# An antibody against an LTXXQ motif family protein

The binder covers a mostly helical surface of an LTXXQ motif family protein from Reichenbachiella, where acidic and basic side chains mingle with hydrophobic ones. Every structure and binding effect described here is computed, not measured.

Target sequence: MNKKIYLFLIMTMSLFYVESQAQPGGRMSPEDRVMREKQNLYSKIDDLSDDQTMIIDGIYDEYAQSIKESFEEIRKNRNWEEMRAKMEALNEEKDGLMFDILSQEQYVIYEEMTTAQRERMKERQGNRKPGEGAQ

Starting antibody Fv: VH: DVQLKQSGPGLVQPSQSLSITCTVSGFSLRDSLIHWVRQSPGKGLEWLGVILRRGRTFYNAAFISRLTISKDNSKSQVFFKMNSLQANDTGIYYCGRVGEEGGLGYWGQGTSVTVSS VL: DIQMTQTTSSLSASLGDRVTISCRASQDISNYLNWYQQKPDGTVKLLIYYASNLNSGVPSRFSGSGSGTDYSLTISNLEQEDIATYFCQQDKRLPWTFGGGTKLEIK

Predicted complex (target, then binder):
Amino acid sequence: MNKKIYLFLIMTMSLFYVESQAQPGGRMSPEDRVMREKQNLYSKIDDLSDDQTMIIDGIYDEYAQSIKESFEEIRKNRNWEEMRAKMEALNEEKDGLMFDILSQEQYVIYEEMTTAQRERMKERQGNRKPGEGAQ
Amino acid sequence: DVQLKQSGPGLVQPSQSLSITCTVSGFSLRDSLIHWVRQSPGKGLEWLGVILRRGRTFYNAAFISRLTISKDNSKSQVFFKMNSLQANDTGIYYCGRVGEEGGLGYWGQGTSVTVSS
Amino acid sequence: DIQMTQTTSSLSASLGDRVTISCRASQDISNYLNWYQQKPDGTVKLLIYYASNLNSGVPSRFSGSGSGTDYSLTISNLEQEDIATYFCQQDKRLPWTFGGGTKLEIK
């Protein structure tokens, strides 16, 4: 199974791992992005109980809804810096909920997965060398 | 660009403590996990523990009573401390980070530790 | 804990040879198996992750295969720079555990 690239922010955090070509013109909905992350988690942790799965589904649903609401709010006032701060807070909240429901071993898997995903997003935001933007 | 650089001692007396600093660059320590692994002649490679994004730790049960891992995000430094060293703790100690797709893709250069007789 | 076994501790081969190094897990690890190369100076590099995926920058003569409990690293067309010790490692469950290593020498 190849690693999927996950999006954190609709407008500024889109990440594509298809090829080295130009960025895609379309966007993935918050629900689609969150569903993809959840599916990747379930593929990586094979010993989740039914109770854990039910609660994780709820955590991811709330996360998706919160992202959707935040995106709609930011479009009205066009403050993407506020969006970045909001996404960090939502991620911290989700991480805390997941810490409470997962075993220590399961949580390390979750944290490694989300760490890799968030690092790929930072690399795509162009917080690297300015020369990469001159094509 | 991603680098983990280790500082540390070479020689340690029995029953003393080992301290190693892993200084990272090219990525955010705050947003990353750092693992520790050692290699000894008698036991080969052993995973020792991990420090999570928020500073919580998970240790190998064999070491939990004498191992402390901590970090300072503002200095991009992870601190490894192991107490009560004995001769069989002689080896090379590494810090490492998982790669973007899996596995420990980034390793420090290693710190050679000798616990004298 | 999951025990990882590399039954061959050392191996000699000629330049240009095809070499296969085996690794066995004490239980199913569902392809959560990595391969590392340790050079004589102690530097360690990831070669293969998730049983068969080649890490970035690793020459294509390296490949990984296997599933369940049985895994292999293959080096085709052996080169001088491949003198190293090779370790398998499972990352399915904590504590992560490593094989004992296979030291590769070139005749």

H: marks heavy-chain residues and L: light-chain residues; unprefixed residues belong to the target. Numbering is sequential along each chain, not an antibody scheme. Each trial modifies the running best and is compared with it.

## The heavy-chain loops

What happens with H:R30Y in CDR-H1 and H:F58L in CDR-H2? Predicted affinity falls sharply, and no reliable binding arrangement emerges. H:Arg30 only grazes Glu88, while H:Phe58 rests against Gln104 and Glu105. Leucine may cover that patch less well than a ring, but neither replacement is tested alone.

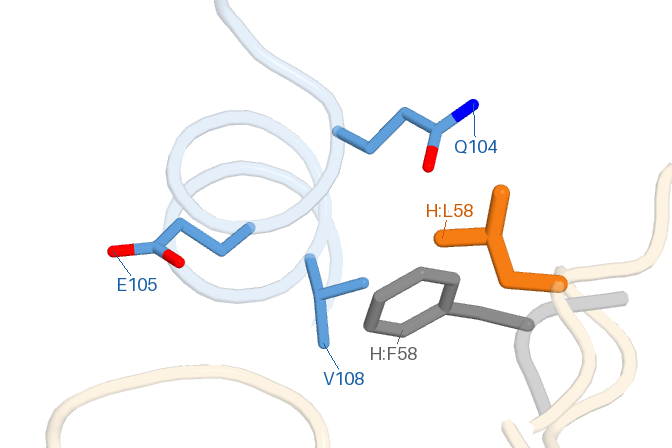
H:F58L near Gln104, Glu105 and Val108, with the old side chain gray, the new one orange and target residues blue. In every panel, a dashed line is a polar contact in that particular model; only those that persist from model to model count as bonds in the text.

How does H:R53V, in CDR-H2, fare? It is predicted to diminish binding greatly, leaving the antibody's placement uncertain. H:Arg53 forms salt bridges with Asp95 and Glu111 and hydrogen bonds with Glu111, Thr114 and Thr115, despite the like-charged Arg118 nearby. Short, uncharged valine probably cannot sustain this network.

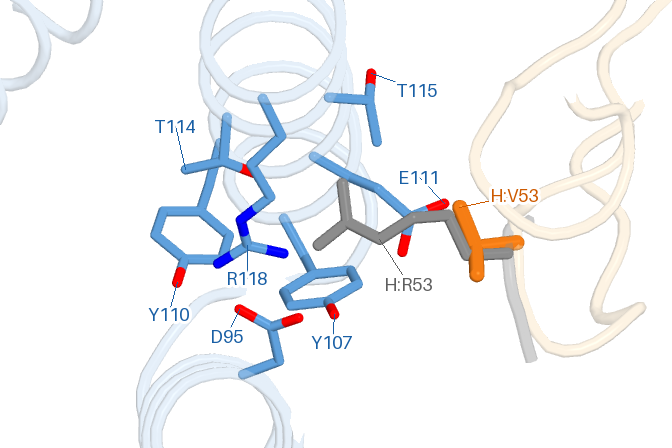
H:R53V with Asp95, Glu111, Thr114, Thr115 and Arg118.

What about H:H35V in CDR-H1? This variant is predicted to bind far more weakly, with no dependable model of the complex. H:His35 hydrogen-bonds to Glu112. Valine's side chain cannot, so it may leave that carboxylate short of a partner.

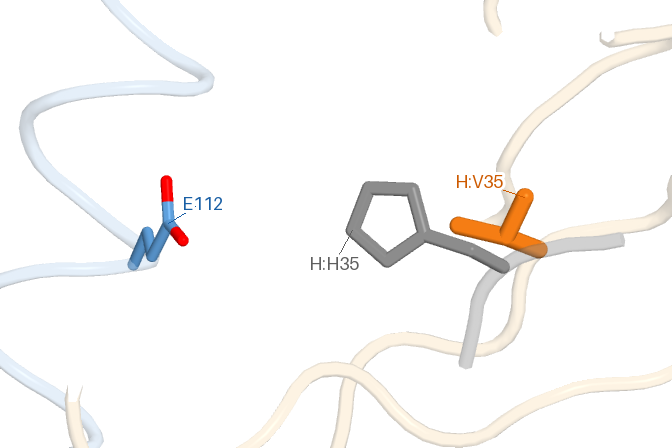
H:H35V beside Glu112.

What does H:E101D do in CDR-H3? Predicted affinity rises. H:Glu101 forms a salt bridge with Arg120, whereas aspartate, equally charged but shorter, only brushes it. The antibody also moves on the target, which may matter, since the local contact does not explain the gain. H:E101D enters the running best.

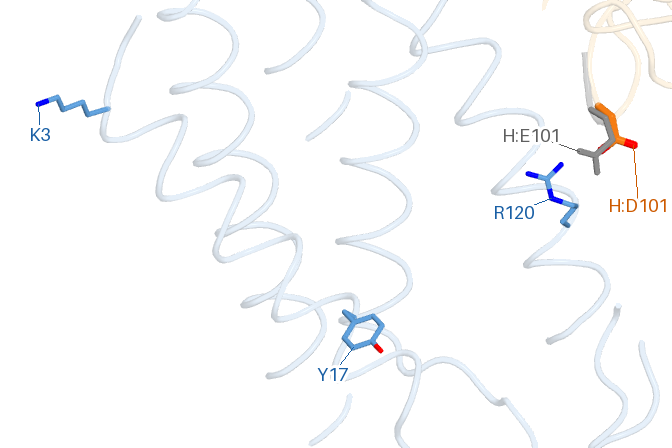
H:E101D with Arg120, Lys3 and Tyr17.

## CDR-H2 and the surrounding loops

What follows from H:F58K with L:N55Q in CDR-L2? The pair is predicted to diminish binding severely, and the complex cannot be modelled with confidence. H:Phe58 now lies against Gln104 and Val108, and lysine removes that aromatic cover. L:Asn55 has no consistent target contact, so the contacts cannot explain any effect there.

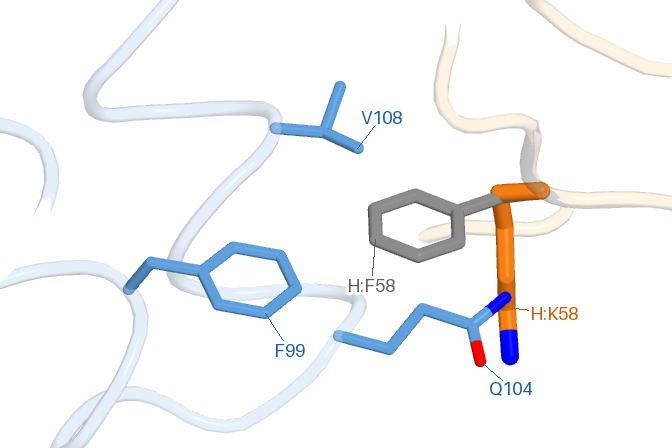
H:F58K overlaid on the earlier design's pose, near Phe99, Gln104 and Val108.

How do H:F58D and the CDR-H3 replacement H:V98T fare together? The variant is predicted to bind more weakly. H:Asp58 keeps contact with Val108 but loses Gln104, and H:Thr98 meets Glu112 as valine does. The antibody repositions, adding contacts that include a salt bridge from H:Arg97 to Glu119. An acid may suit the hydrophobic Val108 poorly, though the replacements cannot be separated.

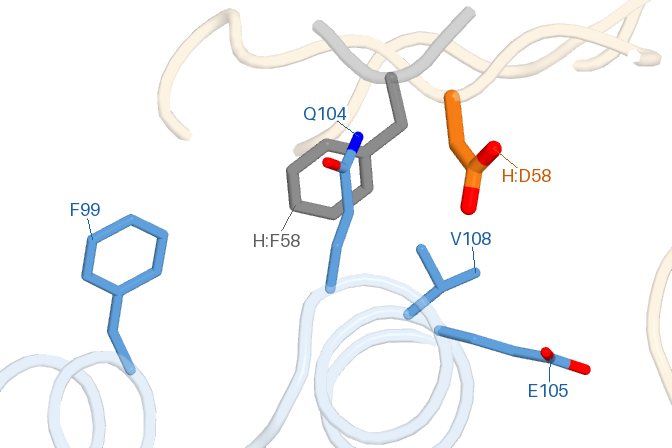
H:F58D with Phe99, Gln104, Glu105 and Val108.

What comes of combining H:D31S, H:L52F and H:F58L? Predicted affinity drops steeply, without a trustworthy placement. Serine cannot reproduce the salt bridge from H:Asp31 to Lys122, phenylalanine may crowd the space H:Leu52 fills against Tyr107 and Glu111, and position 58 loses its ring. Any of these could contribute.

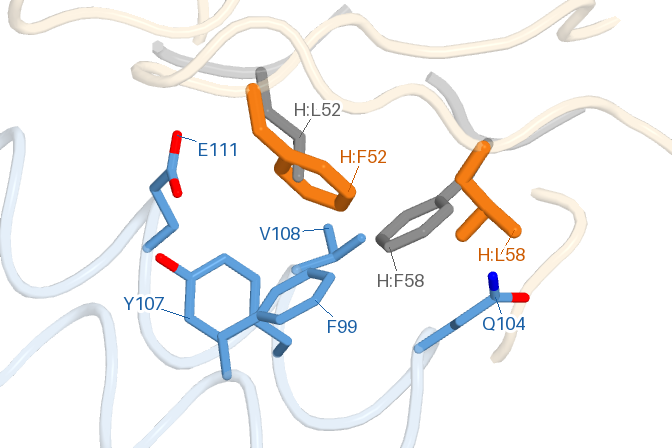
H:L52F and H:F58L near Phe99, Gln104, Tyr107, Val108 and Glu111.

## CDR-H1 and the middle of the site

What is the effect of H:L33V with H:R53Q? The antibody is predicted to bind much more weakly, in no well-defined orientation. Valine has less reach than H:Leu33, which leans on Glu111 and Glu112. Glutamine can hydrogen-bond but cannot replace the salt bridges of H:Arg53. This fits a need for arginine's charge and length, though H:L33V may share responsibility.

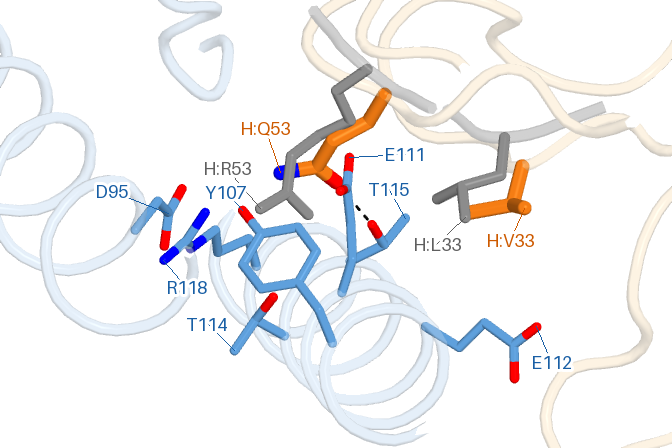
H:R53Q and H:L33V with Asp95, Glu111, Glu112, Thr114 and Thr115.

And H:D31L with H:E100Y in CDR-H3? Predicted affinity falls a long way. H:Leu31 gives up the Lys122 salt bridge and merely skims Thr115. H:Tyr100 lies along Glu119 and Arg120, without the backbone hydrogen bond H:Glu100 makes to Arg120. L:Arg93 also loses its salt bridge to Asp47. New contacts with Val108 and Glu105 apparently fail to offset these polar losses.

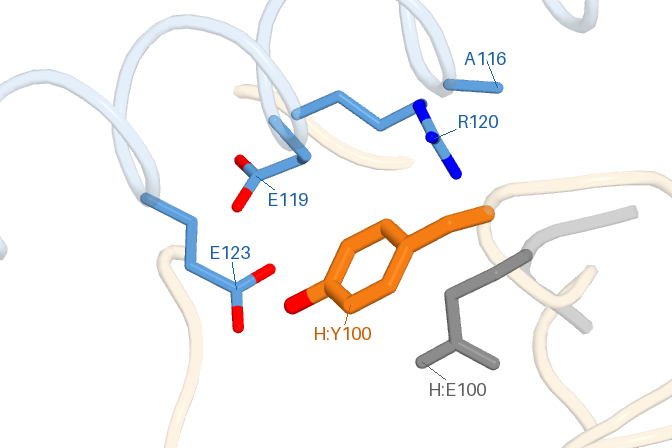
H:E100Y with Ala116, Glu119, Arg120 and Glu123.

What do H:S32D, H:L33R and the CDR-L3 replacement L:L94N do together? They are predicted to diminish binding drastically, and the modelled arrangement is unreliable. H:Ser32 scarcely reaches Thr115, H:Leu33 sits against Glu111 and Glu112, and L:Leu94 covers Glu105 and Val108. Arginine might seem suited to the glutamates, but its bulk may not fit, and asparagine removes hydrophobic cover. The individual effects remain unknown.

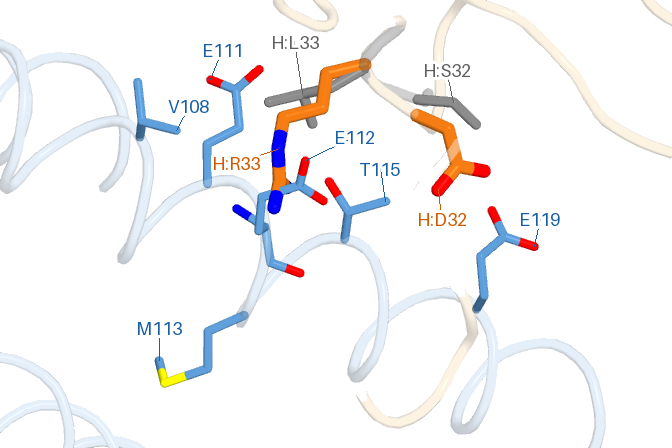
H:L33R and H:S32D overlaid on the earlier design's pose, near Glu111, Glu112 and Thr115.

## Heavy-chain and light-chain contacts across the site

How does H:F58K behave alone? Predicted affinity falls. Lysine trades phenylalanine's contacts with Gln104 and Val108 for a salt bridge to Glu105, apparently a poor exchange in this setting. The decline is milder than with L:N55Q included, suggesting that the light-chain replacement contributes to that earlier loss.

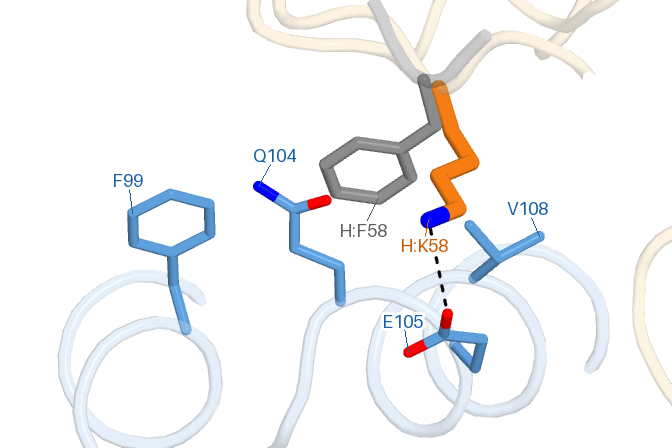
H:F58K with Phe99, Gln104, Glu105 and Val108.

What about H:E100V with L:Y32R in CDR-L1? Predicted affinity is essentially unchanged. H:Val100 loses the backbone hydrogen bond to Arg120, and L:Arg32 contacts Ile109 where tyrosine lies against Lys44. L:Arg93 exchanges Asp46 for Glu105 as a salt-bridge partner, while L:Ser30 gains a hydrogen bond to Asp46. Gains and losses may cancel, and the running best stays.

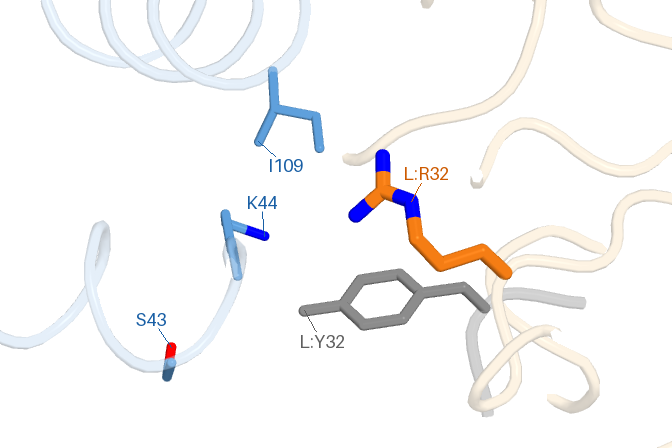
L:Y32R with Ser43, Lys44 and Ile109.

What results from H:R56T and H:F58K in CDR-H2, plus L:W96F in CDR-L3? The combination is predicted to boost binding. H:Thr56 touches Phe99 more lightly than arginine, and H:Lys58 retains Val108 but not Gln104. L:Phe96 reaches Ile109, whereas tryptophan has no stable contact. H:Val50 and H:Leu52 close in on Val108, and H:Arg54 on Tyr107. Better hydrophobic fit may explain the gain. Since H:F58K alone is unfavorable, the other replacements seem to outweigh or alter its effect. All three are carried forward.

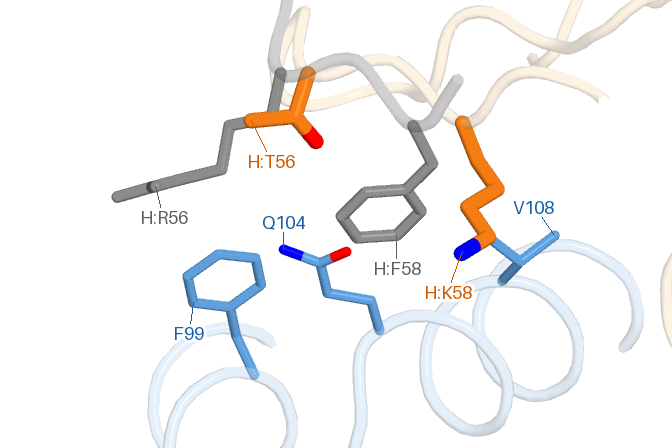
H:F58K and H:R56T with Phe99, Gln104 and Val108.

## The edges of the site

How do H:R54N in CDR-H2 and L:R93K in CDR-L3 fare? The variant is predicted to bind more tightly. H:Arg54 lies against Phe99 and Tyr107, which the smaller asparagine only grazes. L:Lys93 keeps a positive charge but pairs with Asp46 instead of Asp47. That pairing may be more favorable, though the contacts do not settle which replacement helps. Both join the running best.

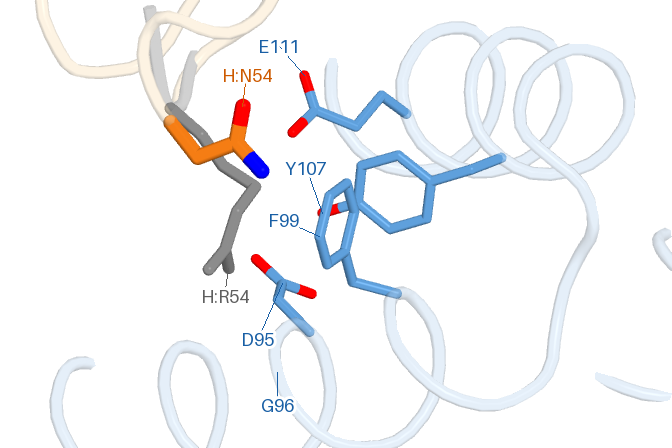
H:R54N with Phe99, Tyr107 and Glu111.

What does L:Y32H do? Predicted affinity falls markedly. Histidine still meets Lys44, as tyrosine does, but elsewhere H:Lys58 loses the Glu105 salt bridge it has in the running best, and H:Glu100 loses contact with Glu119. L:Asp91 also approaches the like-charged Glu112. The smaller ring may alter how the whole antibody sits.

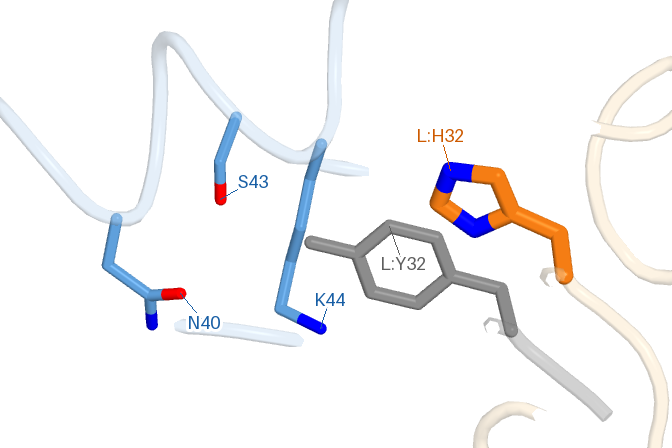
L:Y32H with Asn40, Ser43 and Lys44.

What is the effect of H:T56F? Predicted affinity stays about level. H:Thr56 contacts Phe99 in the running best, and phenylalanine extends that contact to Gln104. The extra surface brings no clear benefit, suggesting tolerance of side-chain size here. Threonine is retained.

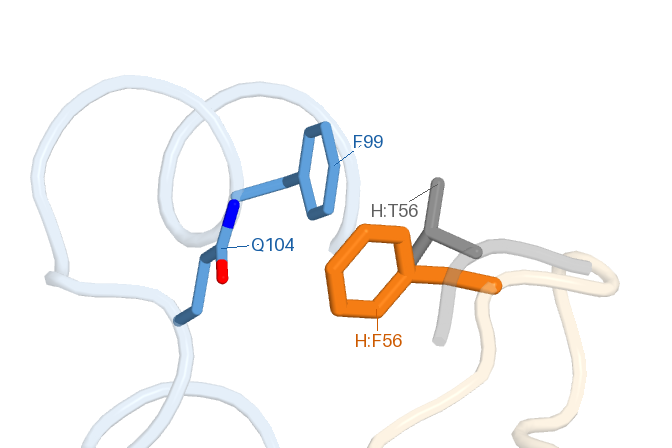
H:T56F beside Phe99 and Gln104.

## The complex as a whole

The best design overall carries H:R54N, H:R56T, H:F58K, H:E101D, L:R93K and L:W96F. It is predicted to bind far more tightly than the starting antibody, with a confidently modelled interface.

Final sequence: VH: DVQLKQSGPGLVQPSQSLSITCTVSGFSLRDSLIHWVRQSPGKGLEWLGVILRNGTTKYNAAFISRLTISKDNSKSQVFFKMNSLQANDTGIYYCGRVGEDGGLGYWGQGTSVTVSS VL: DIQMTQTTSSLSASLGDRVTISCRASQDISNYLNWYQQKPDGTVKLLIYYASNLNSGVPSRFSGSGSGTDYSLTISNLEQEDIATYFCQQDKKLPFTFGGGTKLEIK

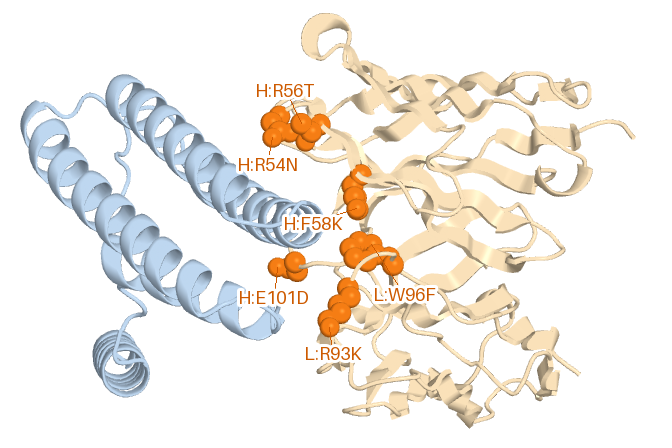
The final complex, with the target pale blue, the binder pale orange and side chains that differ from the start as orange spheres.

The predictions favor polar partners for the target's central acids: arginine at H:53 for Asp95 and Glu111, and histidine at H:35 for Glu112. These have the clearest support, since valine alone at either position greatly lowers predicted affinity.

Alongside them, the models favor hydrophobic cover, with H:Leu33 against Glu111 and Glu112, H:Val50, H:Leu52 and L:Leu94 around Val108, and L:Phe96 against Ile109. Complementary charges surround this core in the final model: H:Asp31 meets Lys122, H:Asp101 meets Arg120, H:Arg97 meets Glu119, H:Lys58 meets Glu105, and L:Lys92 and L:Lys93 meet Asp46. Most of these roles are not tested individually.

The predictions argue against stripping polar groups from H:35 or H:53, against histidine in place of tyrosine at L:32, and against replacing the ring at H:58 in isolation. Lysine there is favored only in combination with other replacements, and extra bulk at H:56 offers no clear predicted gain.